A nanobody against thioredoxin domain-containing protein 17

The surface our binder covers is a greasy helical patch with a strand and polar loops at its edges. It belongs to thioredoxin domain-containing protein 17 from Parasitengona. All structures and binding effects here are computed, not measured.

Here is the target: MNEITVNSCSELNETLQQKKNEFRKIFILFTGSKDSEGNSWCPDCVKAEPVVKKTITKYSDQPSSLFVTAFVGARDVWKSAENAFRTSKDYRVRCVPTILKYGTSLRLEENQCADESLLEMLLEEE

And the starting nanobody, numbered sequentially along its chain: DVQLQESGGGLVQAGGSLRLSCAASGSILSFNVVGWWRQAPGKEREFVARIMLQEYTALADSVKGRFTISIDSAENTLALQMNRLKPEDTAVYYCFAYRGNSYWGQGTQVTVSS

Modelled complex:
């Protein structure tokens, strides 16, 4: 499974425009941005991170799949009702972490993102 | 303690229909995943159908167009409608539920005669 990291909604949109015809399945993790020391303000994001990394590695032999990590901003940026990830009609992100199967309404939210079985089922979904 | 109880299995002629039902000791809607798996003699247990997060339905290719999975919230049951049954559908059918742990029913036998 191929991986890309983006740091803004604009960058996510550009990445998806470039990549949407290259991959059969695209998954997007929306997660809290880290500070300069690598610390996250989002406890549920911290819980999800090792599970997500482990699971992506388990599915590393899927060259037709793309996993995008999108950092939504620092806590105050994320809490703004004007945050572009919240207002986007394509993503409509309401909580972090969220893992969305792009092009569908299928998503895992909050503690579901730390559930390895749910995450495996999501990644296997056609 | 989660308990799952299947019903509706039996003997049916090829081309016939059966409706399986699974009752849960708690609310069926409390599970992140509910579904049906089956095991034929001498084979591994295989996926048949599931509903993920009460909305996202998947069926095995071998049963698409013939089987329908649904939740009846009024009866608090998970159902599998099986139409145009084939001898290859002969198996023990297991109700499956997931909420942090996996839970399995004891199974119900479906036998399709030619």
């Amino acid at each position: 499974m191929n991986e890309i990291t983006v740091n803004s909604c604009s960058e996510l949109n550009e990445t998806l425009q470039q990549k949407k015809n290259e991959f059969r399945k695209i998954f997007i993790l929306f997660t809290g941005s880290k500070d300069s020391e690598g610390n996250s303000w989002c406890p549920d994001c911290v819980k999800a991170e090792p599970v997500v990394k482990k699971t992506i590695t388990k599915y590393s032999d899927q060259p037709s799949s793309l996993f995008v990590t999108a950092f939504v901003g620092a806590r105050d940026v994320w809490k703004s009702a004007e945050n572009a990830f919240r207002t986007s009609k394509d993503y409509r992100v309401r909580c972090v972490p969220t893992i969305l199967k792009y092009g569908t309404s299928l998503r895992l939210e909050e503690n579901q993102c730390a559930d390895e079985s749910l995450l495996e089922m999501l990644l296997e979904e056609e | 303690d989660v308990q799952l109880q299947e019903s509706g299995g039996g003997l049916v002629q090829a081309g016939g229909s059966l409706r399986l039902s699974c009752a849960a000791s708690g609310s069926i809607l409390s599970f992140n995943v509910v579904g049906w798996w089956r095991q034929a003699p001498g084979k591994e247990r295989e996926f048949v159908a599931r509903i993920m997060l009460q909305e996202y339905t998947a069926l095995a290719d071998s049963v698409k167009g013939r089987f329908t999975i649904s939740i009846d919230s009024a009866e608090n049951t998970l159902a599998l409608q099986m139409n145009r049954l084939k001898p290859e559908d002969t198996a023990v059918y297991y109700c499956f539920a997931y909420r942090g742990n996996s839970y399995w029913g004891q199974g119900t036998q479906v036998t399709v005669s030619s």

The target's helix offers Ser117, Leu118, Met121 and Leu122, and its strand offers Leu108. Its loops supply Ser105, Leu106, Asp115 and Glu125, which the binder's Arg50 holds in a salt bridge. Every change is made in the binder, and the starting design is our first running best.

We begin in CDR2 with M52L+Y56S. Met52 rests on the target's Leu118 and Met121, while Tyr56 lies against Ser105 and Leu106 and hydrogen-bonds to the Ser105 backbone. This mutant is predicted to perform far worse than the running best. It has no reliable placement, perhaps because a ring is lost and nothing makes up for it.

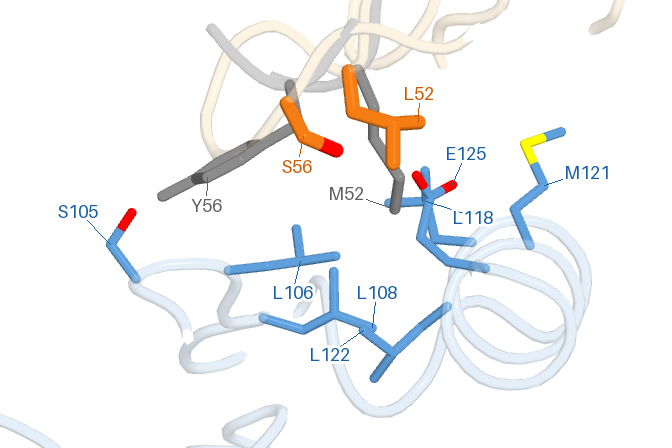
M52L+Y56S is laid onto the earlier pose near the target's Leu106, Leu118 and Met121, with old side chains gray, new ones orange and target residues blue. Each close-up shows one of several predicted models, with close polar atoms joined by dashes; a bond that most other predictions lack is treated as absent in the text.

Y56L alone replaces that same ring beside the target's Ser105 and Leu106. It is a predicted loss for binding. The pose becomes uncertain, suggesting that greasiness alone cannot replace tyrosine's reach and hydrogen bond.

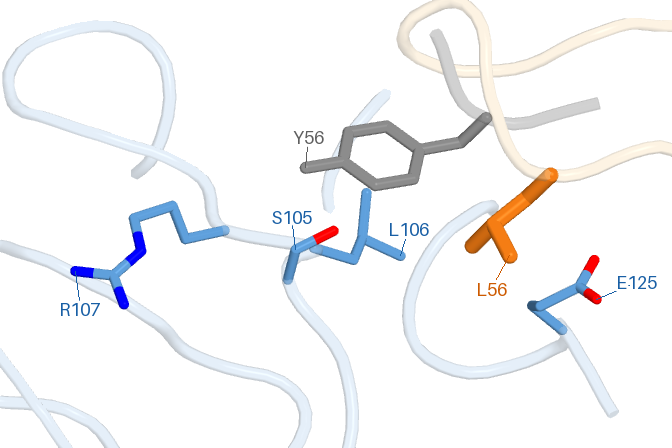
Y56L is shown with the target's Ser105 and Leu106.

Now the binder is changed by Y56Q+T57H, altering that tyrosine and a threonine that grazes the target's Glu125. What follows is a large predicted impairment. No dependable pose emerges. Losing the ring may again matter, though we cannot separate the changes.

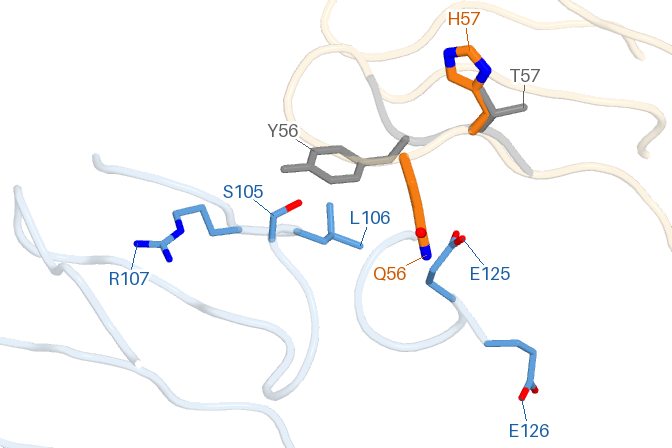
Y56Q+T57H is laid onto the earlier pose by the target's Ser105, Leu106 and Glu125.

M52F+Y56S revisits the methionine on the target's Leu118 and Met121 and the tyrosine on Ser105 and Leu106. With this pair, the running best is predicted to be outperformed by a wide margin, so we carry both forward. Phe52 covers the target's Met121, Leu122 and Glu125, while Ser56 touches Leu106 and hydrogen-bonds to Glu125. The binder's Leu53 also gains Leu108, and its Glu55 gains Leu106. Only position 52 distinguishes this from our first mutant, so alongside serine, phenylalanine clearly beats leucine, probably by covering the helix more broadly.

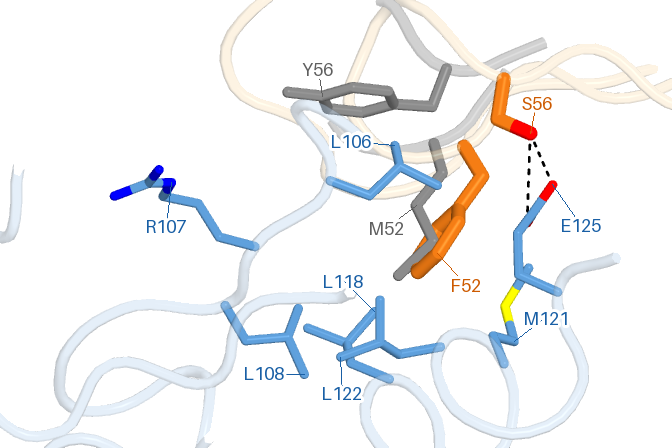
M52F+Y56S is shown with the target's Leu106, Met121, Leu122 and Glu125.

Next we model E55W, at a glutamate that hydrogen-bonds to the target's Ser105 and leans on Leu106. It appears to impair binding. Tryptophan loses the bond and only brushes Leu106, so this edge seems to value a polar partner over bulk.

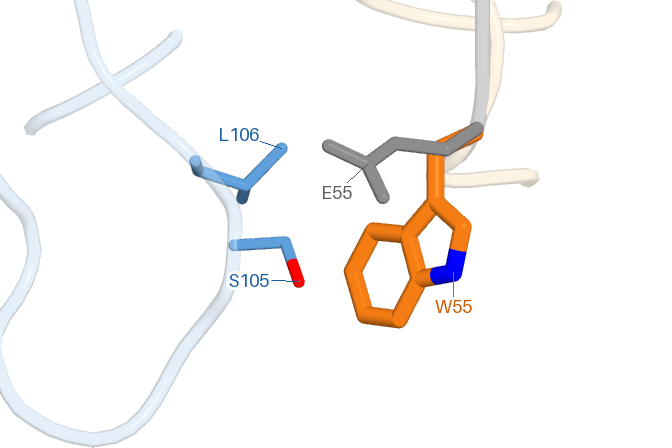
E55W is shown with the target's Ser105 and Leu106.

F52L+S56R replaces the ring over the target's Met121, Leu122 and Glu125, and the serine bonded to Glu125. In the calculation, it compromises binding severely. Arg56 forms a salt bridge with Glu125, but Leu52 keeps only Met121, and the binder's Leu53 loses Leu106. The new charge pair apparently cannot repay the lost packing.

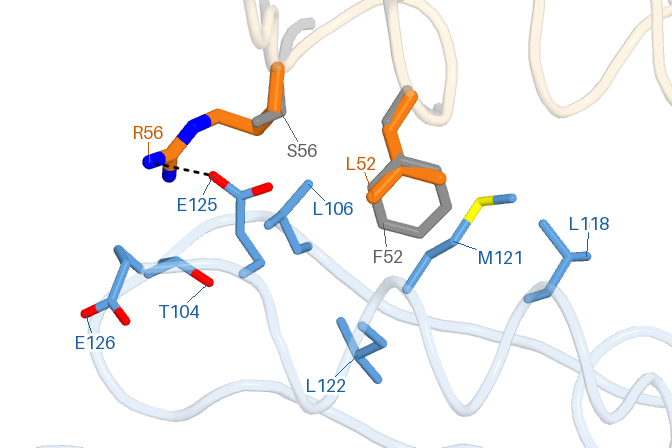
F52L+S56R is shown with the target's Leu106, Met121, Leu122 and Glu125.

S56G+Y98N takes that serine together with a CDR3 tyrosine that hydrogen-bonds to the target's Asp115 and lies against Leu118. The mutant is predicted to perform far worse than the running best. Its placement is unresolved, plausibly because both ends of the interface lose a hydrogen bond at once.

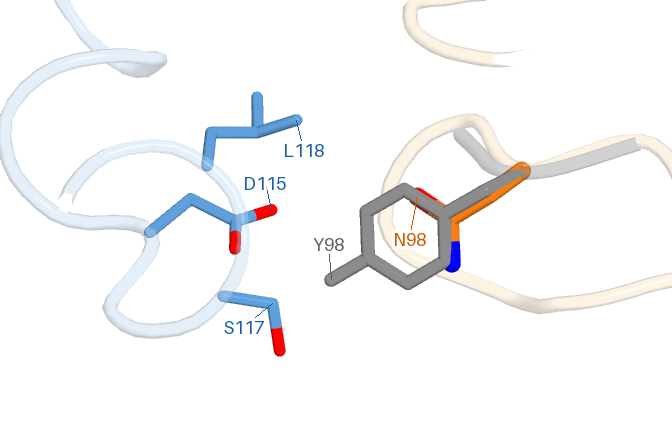
Y98N is laid onto the earlier pose beside the target's Asp115, Ser117 and Leu118.

F52W+G100N alters the ring on the target's Met121 and Leu122, plus a CDR3 glycine just within reach of Asp115. The pair is a large predicted loss. We get no trustworthy pose. Tryptophan may be too big here, but the asparagine could share the blame.

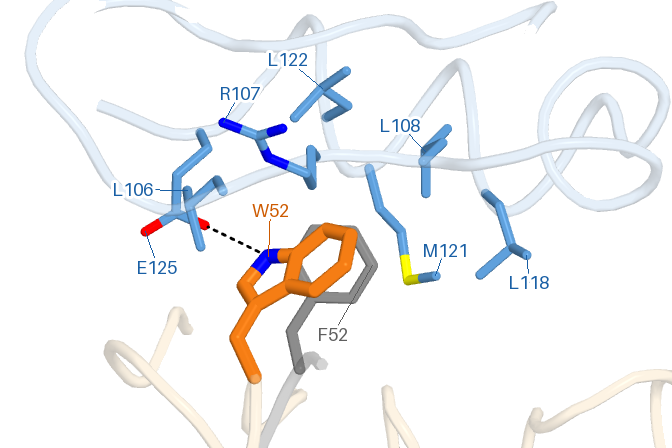
F52W is shown with the target's Met121, Leu122 and Glu125.

The binder is next changed by A58K+G100S. Ala58, in CDR2, has no lasting target contact, and Gly100 skims the target's Asp115. What follows is a predicted enhancement, and both changes stay. Lys58 makes no lasting contact either, and Ser100 still only skims Asp115. The contacts do not explain the gain, and neither change can claim it alone.

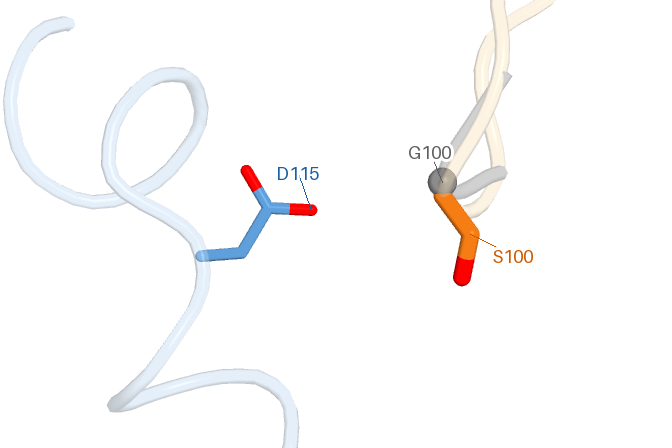
G100S is shown with the target's Asp115.

L53W+S100K replaces the CDR2 leucine nestled against the target's Leu106 and Leu108, and the serine near Asp115. Here we expect the running best to remain much the better binder. The mutant finds no convincing pose. Tryptophan may crowd the two leucines, though the lysine's part is unknown.

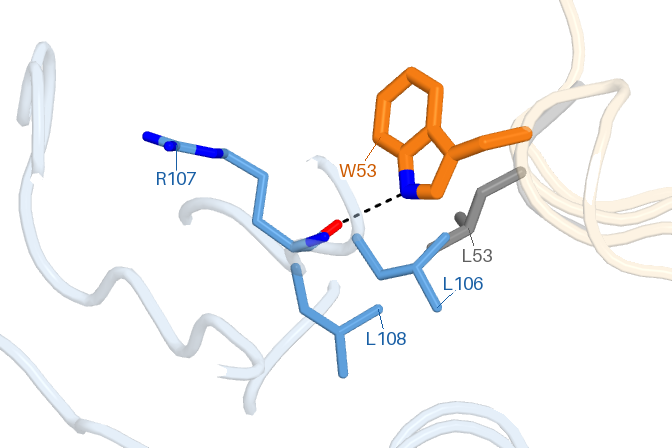
L53W is shown with the target's Leu106, Arg107 and Leu108.

Now we model Y98S, at the tyrosine that bonds to the target's Asp115 and covers Ser117 and Leu118. It appears to impair binding greatly. Ser98 holds no steady contact, and the binder's Phe52 regaining a touch on Glu125 does not compensate. Serine keeps a hydroxyl, but presumably needs the ring's length to deliver it.

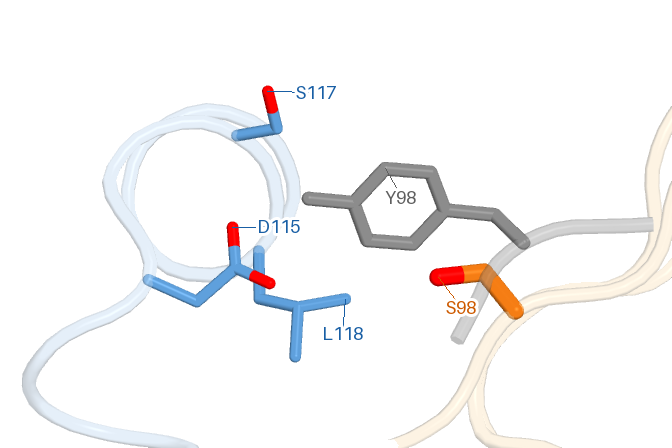
Y98S is shown with the target's Asp115, Ser117 and Leu118.

S100E puts a negative charge where serine grazes the target's Asp115. By the prediction, it is about neutral, and we keep the serine. Glutamate also makes only glancing contact, so it can probably point into solvent and avoid repulsion.

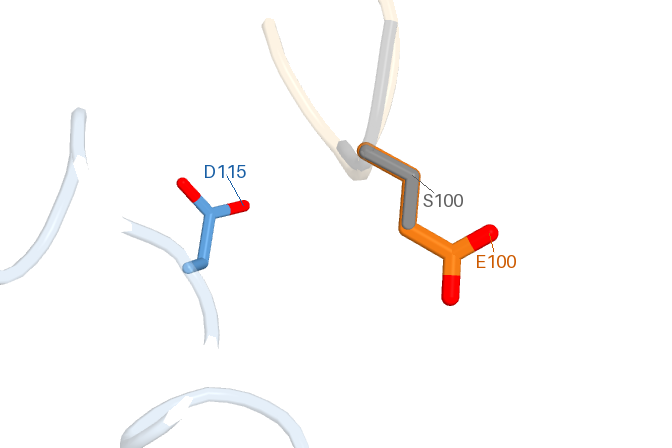
S100E is shown with the target's Asp115.

In CDR1, N32P replaces an asparagine resting on the target's Leu118. This mutant is predicted to perform better than the running best, and takes its place. Pro32 keeps the Leu118 contact, and the binder's Phe52 picks up Glu125 again. Proline's nonpolar ring plausibly suits leucine better than an amide does, and it may steady the loop.

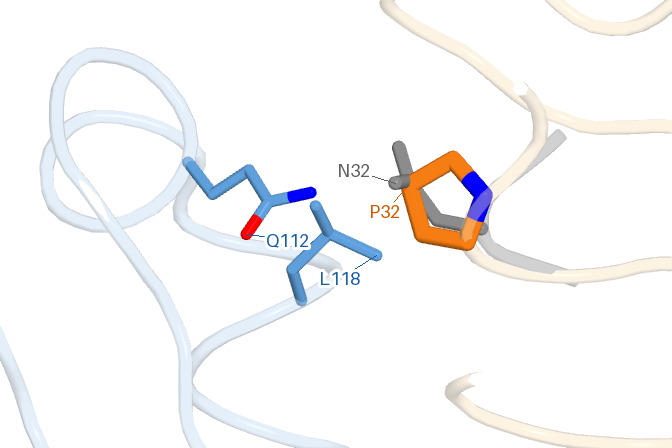
N32P is shown with the target's Gln112 and Leu118.

P32F+F52N changes the proline on the target's Leu118 and the phenylalanine over Met121, Leu122 and Glu125. It is a heavy predicted loss for binding. The pose is indeterminate. A small amide is likely a poor cover for the greasy helix, although Phe32 may also fit badly.

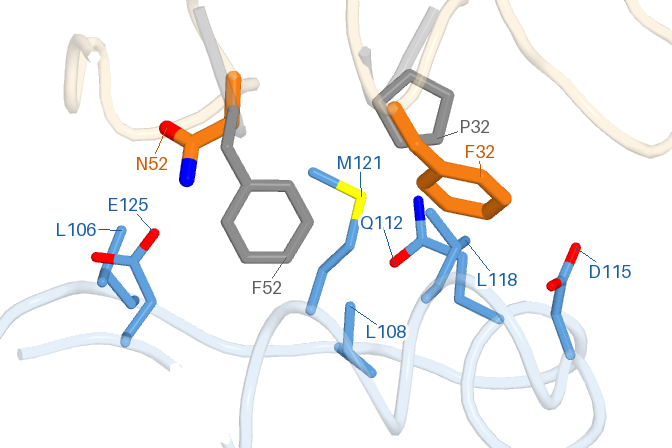
P32F+F52N is laid onto the earlier pose near the target's Leu118, Met121 and Glu125.

Then the binder is changed by S56L, at the serine touching the target's Leu106 and bonded to Glu125. The modelled consequence is impairment. Leucine touches both residues but cannot make the hydrogen bond, which likely accounts for the cost.

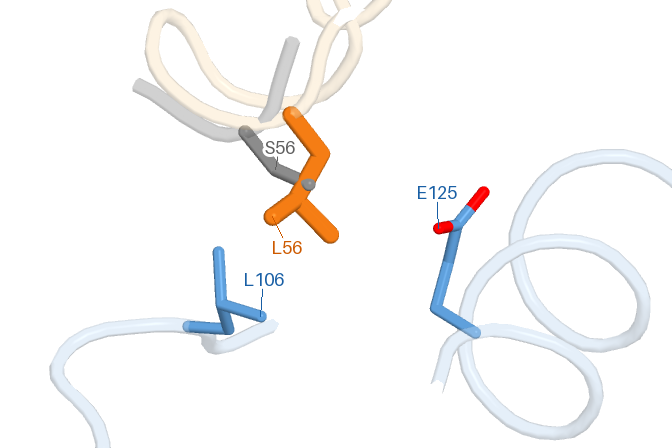
S56L is shown with the target's Leu106 and Glu125.

V33T swaps a methyl for a hydroxyl on the CDR1 valine against the target's Met121. The running best is expected to remain the better binder. Threonine keeps the contact with nearly the same shape, so the likely penalty is a polar group in greasy surroundings.

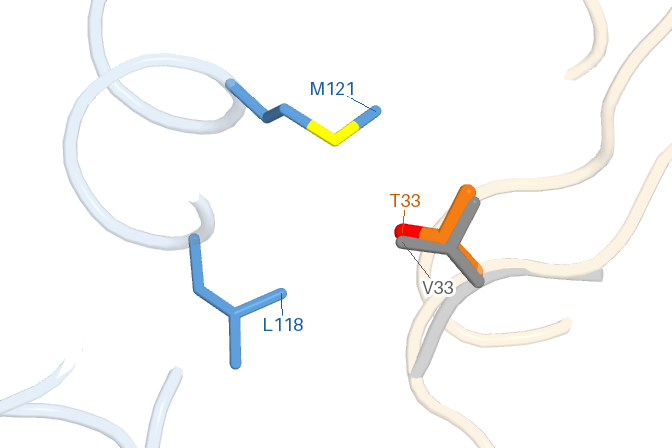
V33T is shown with the target's Leu118 and Met121.

We also model S56D, again at the serine beside the target's Leu106 and Glu125. It appears to impair binding sharply. Asp56 keeps only Leu106, and the binder's Arg50 and Phe52 both lose Glu125, salt bridge included. Repulsion between the two carboxylates probably pushes that glutamate away.

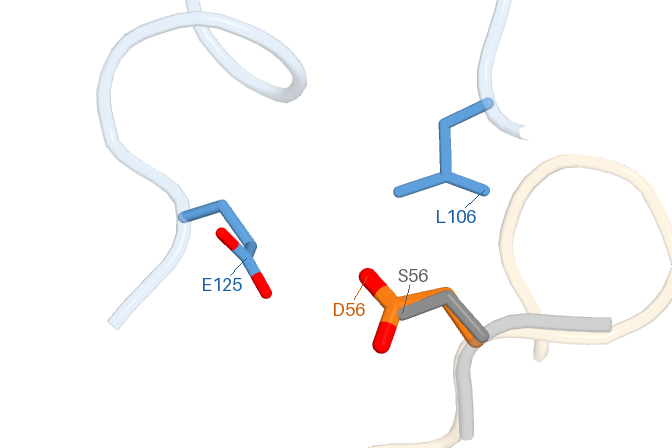
S56D is shown with the target's Leu106 and Glu125.

The best design overall therefore carries N32P+M52F+Y56S+A58K+G100S. It has a confidently modelled interface and is predicted to bind far better than the start.

Its sequence is: DVQLQESGGGLVQAGGSLRLSCAASGSILSFPVVGWWRQAPGKEREFVARIFLQESTKLADSVKGRFTISIDSAENTLALQMNRLKPEDTAVYYCFAYRSNSYWGQGTQVTVSS

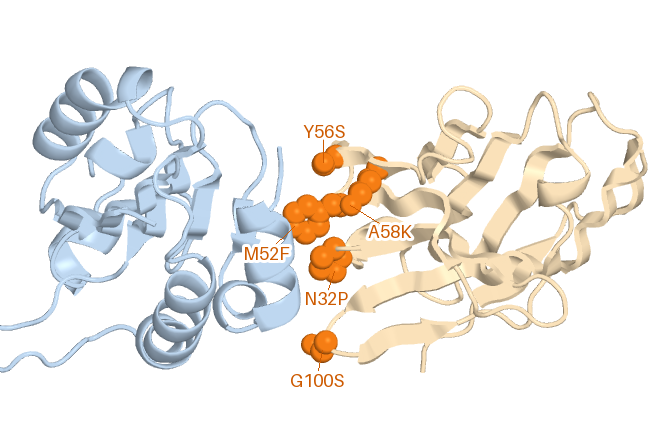
The final complex is shown with the target pale blue, the binder pale orange and side chains that differ from the start as orange spheres.

So what does this target want? Over its helix, the predictions favor nonpolar side chains: the binder's Pro32 on Leu118, Val33 on Met121, and Phe52 across Met121 and Leu122. They favor Tyr98 reaching Asp115 while covering Ser117 and Leu118. At the other edge, the favored design sets Leu53 against the target's Leu106 and Leu108, bonds Glu55 to Ser105, and holds Glu125 with Arg50 and, alongside Phe52, a small hydrogen-bonding Ser56.

The predictions disfavor shrinking Tyr98, making position 33 polar, or putting leucine or aspartate at 56. Tryptophan fares poorly at 55, and also at 52 and 53, though only in paired changes. Position 100 accepts serine or glutamate about equally. Above all, they favor keeping the greasy helix covered and giving the target's two acidic residues, Asp115 and Glu125, hydrogen-bond donors that reach them.